Fitting a minibinder to a glycoside hydrolase

A protein surface that mixes nonpolar and charged side chains poses two problems at once. A binder has to cover the greasy parts closely, yet any polar group it buries needs a partner to replace the water it loses. Here the surface was a largely helical face of a glycoside hydrolase family protein from Enterobacterales, and the binder was a 91-residue miniprotein that met it with strands and loops. All structures and effects below came from computational prediction and may not reflect real binding.

Target sequence: TQQQVDILVKVPFDDKTKASLYSFTFNVGTSAFARSTLLKKLNAGDQYGACEEMKRWVYAGGSVWRGLVSRRDAESALCHGNL

Starting binder: SEEELRERLVKIAIELVKEILKSKGYDVSDLIVKGPNKEYGVIVTVSLGKLIFDVAAFLIKNTNIALFIIFWYEEGEEEGDAKLVEVDLSN

Structure prediction before any mutation:
Amino acid sequence: TQQQVDILVKVPFDDKTKASLYSFTFNVGTSAFARSTLLKKLNAGDQYGACEEMKRWVYAGGSVWRGLVSRRDAESALCHGNL
Amino acid sequence: SEEELRERLVKIAIELVKEILKSKGYDVSDLIVKGPNKEYGVIVTVSLGKLIFDVAAFLIKNTNIALFIIFWYEEGEEEGDAKLVEVDLSN
């Protein structure tokens, strides 16, 4: 459920950011999200920095995947409220 | 209702995937759909052979605008792509 993200995020966040976080967390997993610098920045009120942290999550199997770069760019844009 | 909204979002997600596949020349008659995964909102996985599509759908509160984050890749490959789509659910 979305409850895991909602429990971990301690600050208000709008619907576009919420959608981005759900997509991100589904892909990377709740455990990774819970330990992330992204979540730390978000809970410290640094939403811009949190949305930028998403872009770092582009590795699979030890290398950068272009598909993940594309996904993170889309998720970051949505997180910032850009569409 | 929440269930009616979820069913509608799933149907739209599948149609968006079909549109992408058709634009690339694929026959969409043999799609396999898994989900929705309710743990993270509405998540639908659609596959055709080795192609995997991962669609996250969300309704913006107090609007009729639904957001679809569509990610796809081929199993075993490092290549993939993503698309953001807004859909107005009003008539």

Each variant was made from, and compared with, the best design up to that point, called the parent sequence. Mutations always refer to the binder.

The first variant combined A56→S, L59→I and E86→R. A56 had rested against target S23 and E86 against target L83, while L59 had no consistent contact. Our model estimated that the trio diminished binding. The binder could no longer be placed reliably on the target, and the loss could not be assigned to any one mutation.

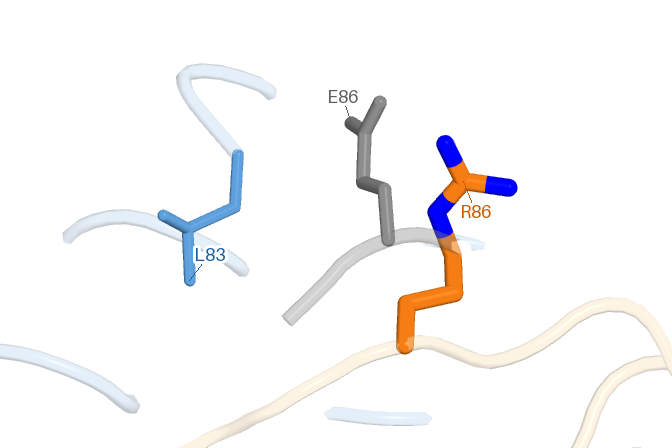
E86→R beside target L83, with the old side chain gray, the new one orange and target residues blue, as in all close-ups. Here and below, any dashes link polar atoms that lie close in one sampled model; only those that persist from model to model count as bonds in the text.

D81→S changed a strand residue that only grazed target G67 and S70. Predicted binding after this mutation was weaker, with no dependable binding geometry. So light a contact did not explain the result, although the aspartate's charge may have mattered.

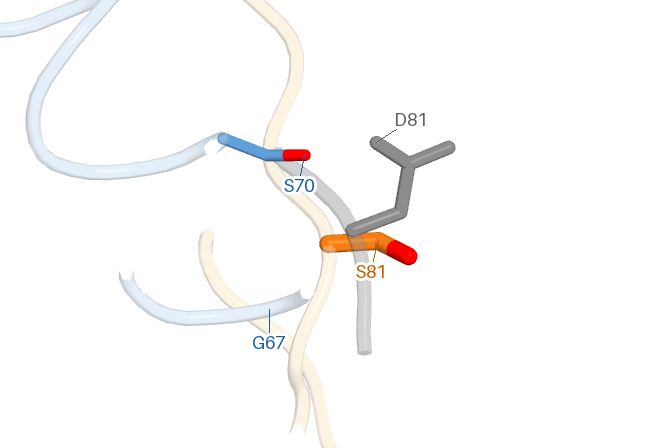
D81→S near target G67 and S70, with the variant overlaid on the parent's pose.

F58→T, E79→Q and D81→N came together. F58 had lain across target D15, K18, A19 and Y22, E79 had leaned on target R66, and D81 sat at the edge of target G67 and S70. After these mutations, the computed affinity was lower and the docking became uncertain. Removing a broad ring or neutralizing two acids could each have contributed.

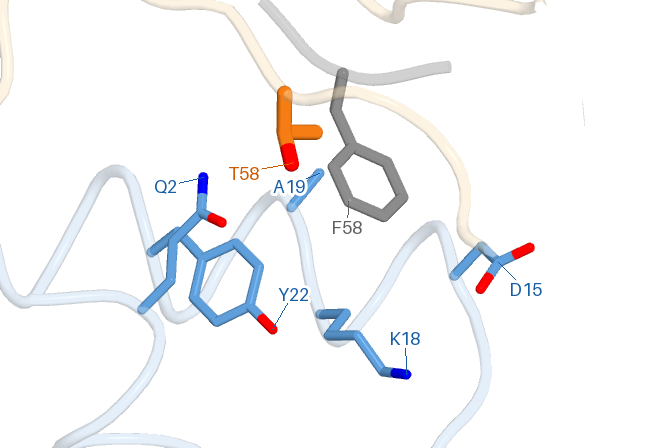
F58→T with target Q2, D15, K18, A19 and Y22.

The next variant carried F71→T and E78→D. Binder F71 had covered target G67 and R71, while E78 hydrogen-bonded to target S63 and touched W65. The binder bearing this pair was predicted to stick worse than the parent sequence. No trustworthy complex emerged. Both replacements were smaller, so either might have fallen short of its partners.

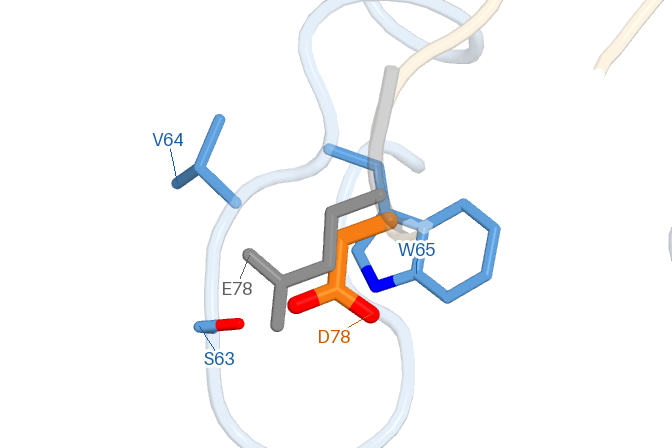
E78→D near target S63, V64 and W65, overlaid on the parent's pose.

K38→P altered a loop residue with no lasting target contact, and F58→E accompanied it, replacing the ring that spanned target D15 to Y22. Relative to the parent sequence, the pair was likely detrimental to binding. The model found no convincing arrangement. A carboxylate would plausibly be unwelcome beside target A19 and the acidic D15, though proline could also have distorted its loop.

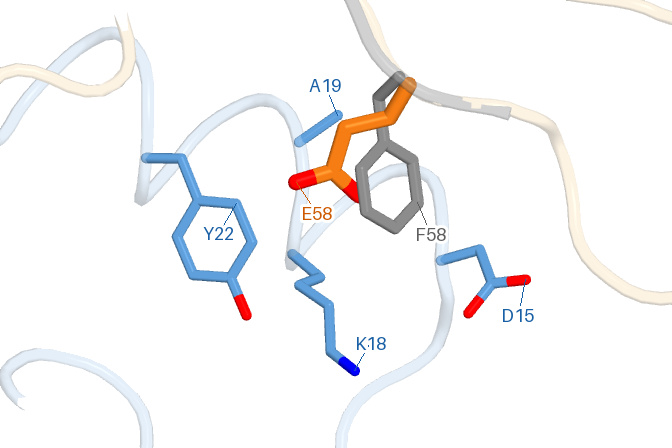
F58→E among target D15, K18, A19 and Y22, overlaid on the parent's pose.

F71→Y and E78→N changed the ring over target G67 and R71 and the acid beside target S63 and W65. Our model estimated that these mutations boosted binding, and the variant became the parent sequence. Y71 kept the old contacts and added target L68. N78 stayed against target W65 but now hydrogen-bonded to the backbone of V64 and R66. An amide can both donate and accept hydrogen bonds, which suits an exposed loop backbone, but the two contributions were not separated.

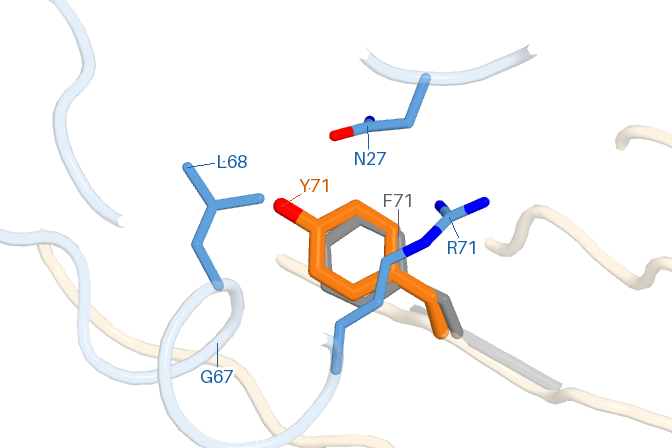
F71→Y with target N27, G67, L68 and R71.

A56→M replaced a strand residue that, in this parent, scarcely reached target S23. Binding after the mutation was predicted to be stronger, and it was carried forward. M56 lay against both Y22 and S23 of the target. Its long, flexible, nonpolar side chain probably filled space that a methyl group had left empty.

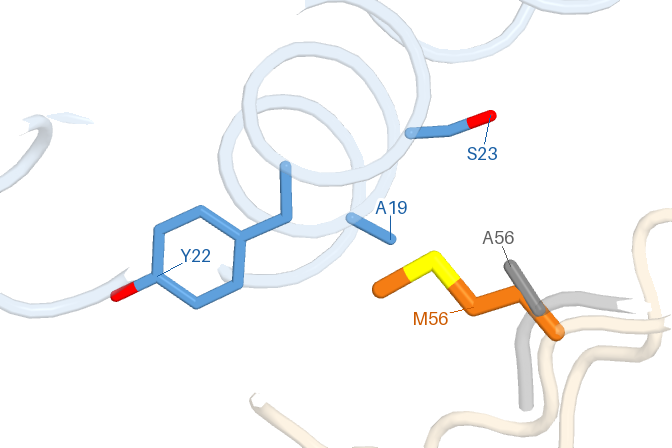
A56→M facing target A19, Y22 and S23.

D54→Q and I60→L were made together. D54 had formed a salt bridge with target R71 in the starting design but by now had no stable contact, and I60 touched target D15. After these mutations, the modelled affinity was higher, and both were kept. Q54 rested on target F26 and hydrogen-bonded to R71, while L60 reached target K16 as well as D15. Elsewhere, binder E79 gained a salt bridge with target R66, and binder K61 no longer sat close to the like charge of target K18. Glutamine's extra length may have let it serve a nonpolar and a polar neighbor at once, though any of these changes could have helped.

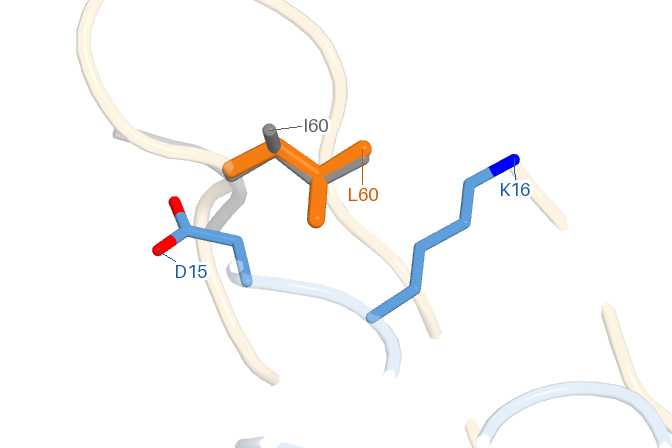
I60→L beside target D15 and K16.

F58→I altered the residue spanning target D15, K18, A19 and Y22, this time alone. The binder bearing it was expected to stick worse than the parent sequence, and it was set aside. I58 retained only target A19 and Y22, and binder I69 lost touch with A19. Being nonpolar was apparently not enough, which suggested that the ring's breadth and shape mattered.

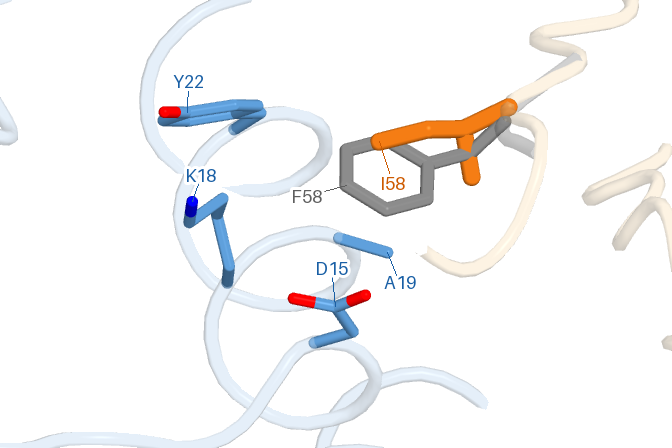
F58→I with target D15, K18, A19 and Y22.

D81→K reversed the charge of a residue that now hydrogen-bonded to target S70. Relative to the parent sequence, the mutation was likely very detrimental to binding. K81 merely brushed that serine, binder A82 lost it too, and binder N78 rearranged its hydrogen bonds to the target backbone. With target R66 and R71 nearby, a negative charge plausibly suited this region, a reading consistent with the earlier serine and asparagine variants.

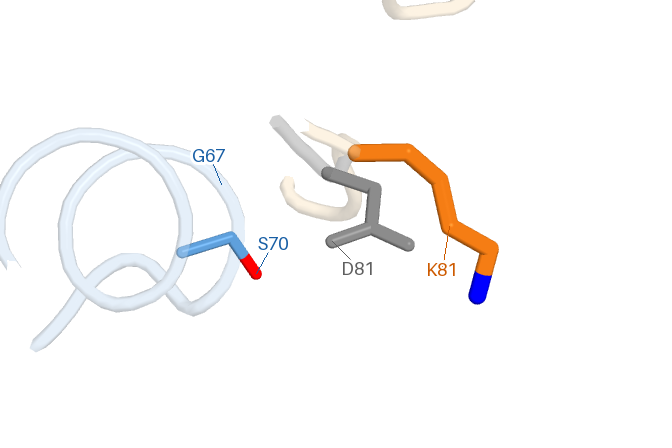
D81→K near target G67 and S70.

I69→L was paired with E77→S. I69 had contacted target A19 and L78, whereas E77 only skimmed target W65. Our model estimated that the pair left binding about the same, so the parent sequence stayed. L69 made only glancing contacts with target S23, R71, A74 and E75, and S77 remained marginal. Binder Y71 regained a contact with target L68, which may have offset the looser packing.

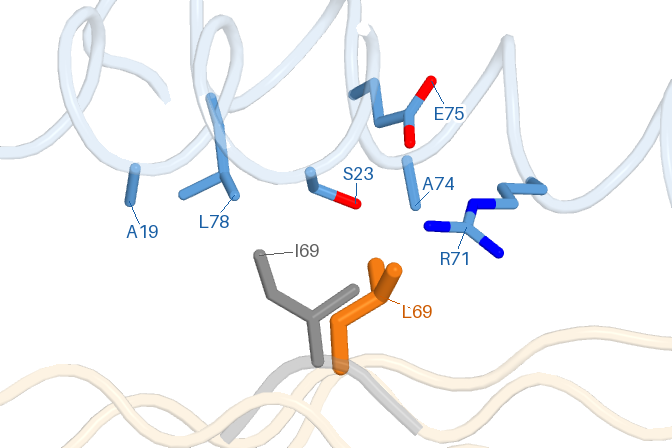
I69→L among target A19, S23, R71, A74, E75 and L78.

L60→W, K61→H and Y71→N formed the next variant. L60 had touched target D15 and K16, the backbone of K61 hydrogen-bonded to target D15, and Y71 covered target G67 and R71. Computed binding after these mutations was stronger, and all three entered the parent sequence. W60 extended to target A19, while binder F58 gave up target D15 and K18. H61 preserved the backbone bond, and N71 kept only target R71. The large indole may have covered this helix better, and histidine removed a full positive charge near target K18, but neither effect was isolated.

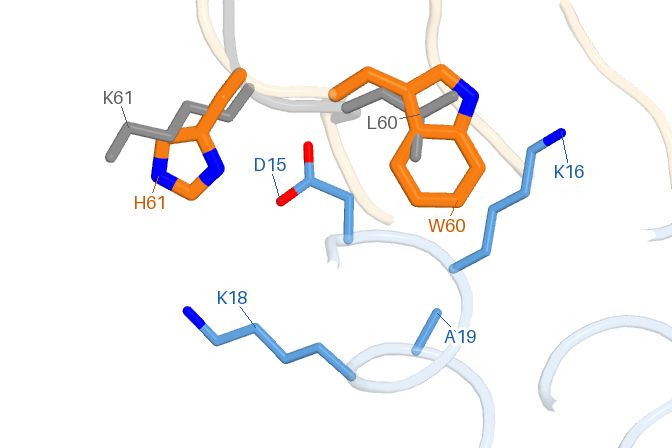
L60→W and K61→H beside target D15, K16, K18 and A19.

E39→L changed a loop residue in faint contact with target T1 and Q2. After this mutation, the predicted affinity was lower, and it was dropped. L39 found no steady partner, and binder I69 lost target L78. The target's polar chain end probably offered leucine little to bury itself against.

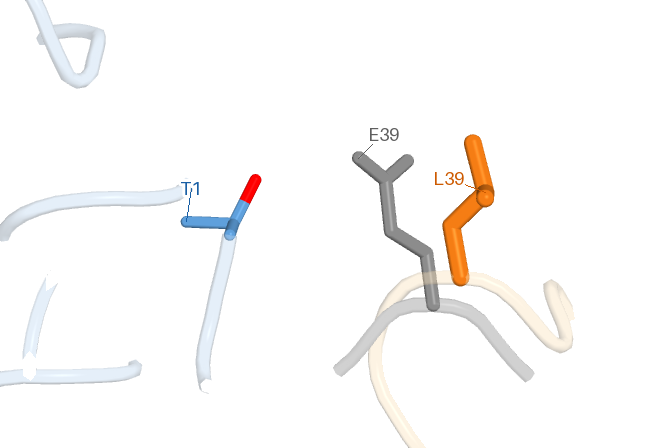
E39→L near target T1.

E39→D, N71→V and L84→V were then combined. E39 lay lightly on target T1 and Q2, N71 touched target R71, and L84 sat on target A74 and L78. The binder bearing all three was predicted to stick far worse than the parent sequence. D39 and V71 kept roughly the old contacts, but V84 traded its two partners for target L83, and binder Q54 left target F26. Shortening the leucine was a plausible cause, though it was not tested alone.

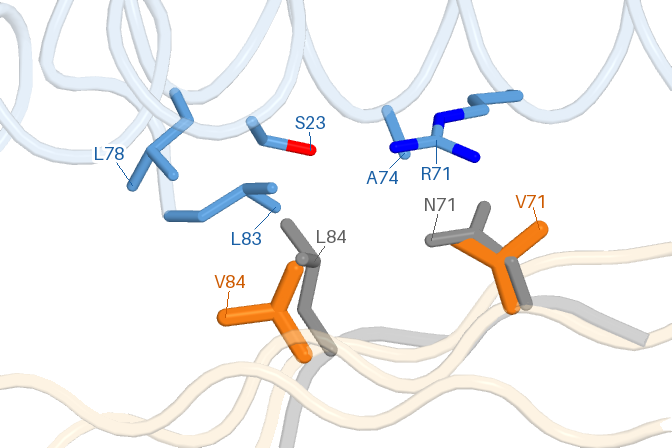
L84→V and N71→V with target S23, R71, A74, L78 and L83.

N71→Y returned tyrosine to a position where asparagine touched only target R71. Relative to the parent sequence, this was likely beneficial for binding, and it was retained. Y71 again covered target G67 as well, and binder Y40 gained target Q2. Glycine leaves room on a helix surface that a flat ring can occupy. The result also implied that the earlier triple mutant had owed its gain to W60, H61 or both.

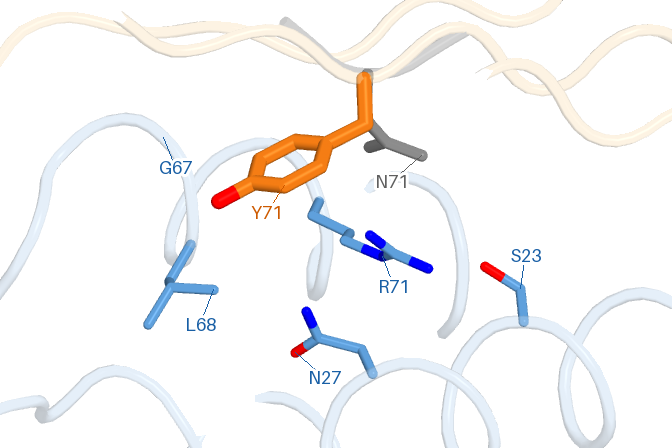
N71→Y with target S23, N27, G67, L68 and R71.

L67→F enlarged a strand residue that lay against target L78. Our model estimated that it diminished binding, so leucine stayed. F67 touched both L78 and L83 of the target, but binder E86 lost target L83 and binder Y40 lost its packing against target T1. The ring may have gained its contact by nudging the rest of the interface.

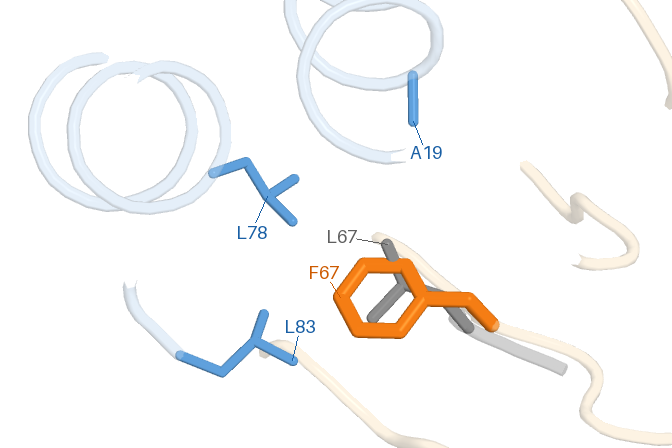
L67→F near target A19, L78 and L83.

M56→V shortened a side chain that now rested on target S23 and F26. Predicted binding after this mutation was much weaker. V56 only grazed target S23 and R71 and no longer reached F26. Together with the alanine comparison, this suggested that the position needed reach as well as nonpolar character.

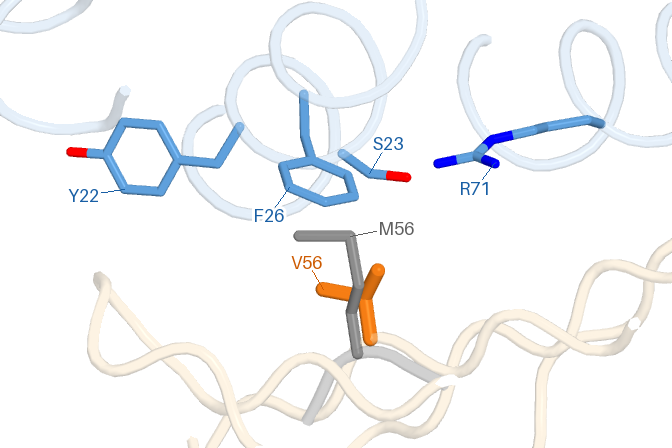
M56→V with target Y22, S23, F26 and R71.

The best design overall was therefore the one obtained with N71→Y. It differed from the start by D54→Q, A56→M, I60→W, K61→H, F71→Y and E78→N. Its predicted binding was far better than that of the starting binder, and its interface was modelled with confidence.

Final binder: SEEELRERLVKIAIELVKEILKSKGYDVSDLIVKGPNKEYGVIVTVSLGKLIFQVMAFLWHNTNIALFIIYWYEEGENEGDAKLVEVDLSN

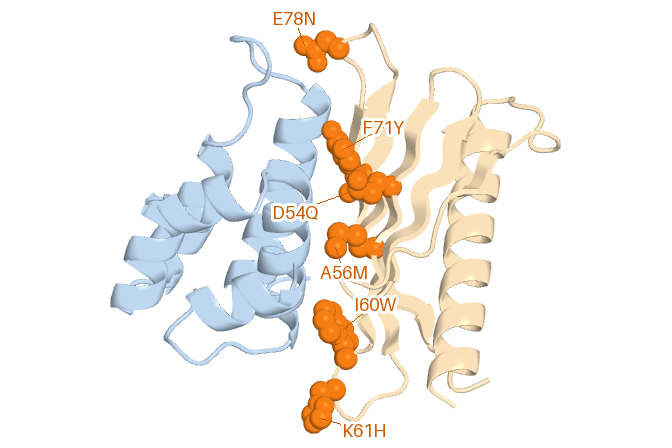
The final complex, with the target pale blue, the binder pale orange and side chains that differ from the start as orange spheres.

The predictions favored large side chains against the target surface running from D15 to F26. That meant a long, flexible methionine at binder position 56, phenylalanine at 58 and, with less certainty, tryptophan at 60. Binder Y40, I43 and Q54 also gathered around target F26, with the glutamine bonding to target R71. Over target G67 and R71, the predictions favored tyrosine at binder position 71, while target A74 and L78 were served by medium-sized aliphatic residues at binder positions 67, 69 and 84.

At the polar edge, the favored design placed binder N78 against the target's loop backbone, E79 opposite target R66 and D81 beside target S70. The predictions argued against short or β-branched replacements at binder positions 56 and 58, loss or reversal of the negative charge at 81, and added hydrophobicity or bulk where it did not appear to fit, as with leucine at 39 and phenylalanine at 67.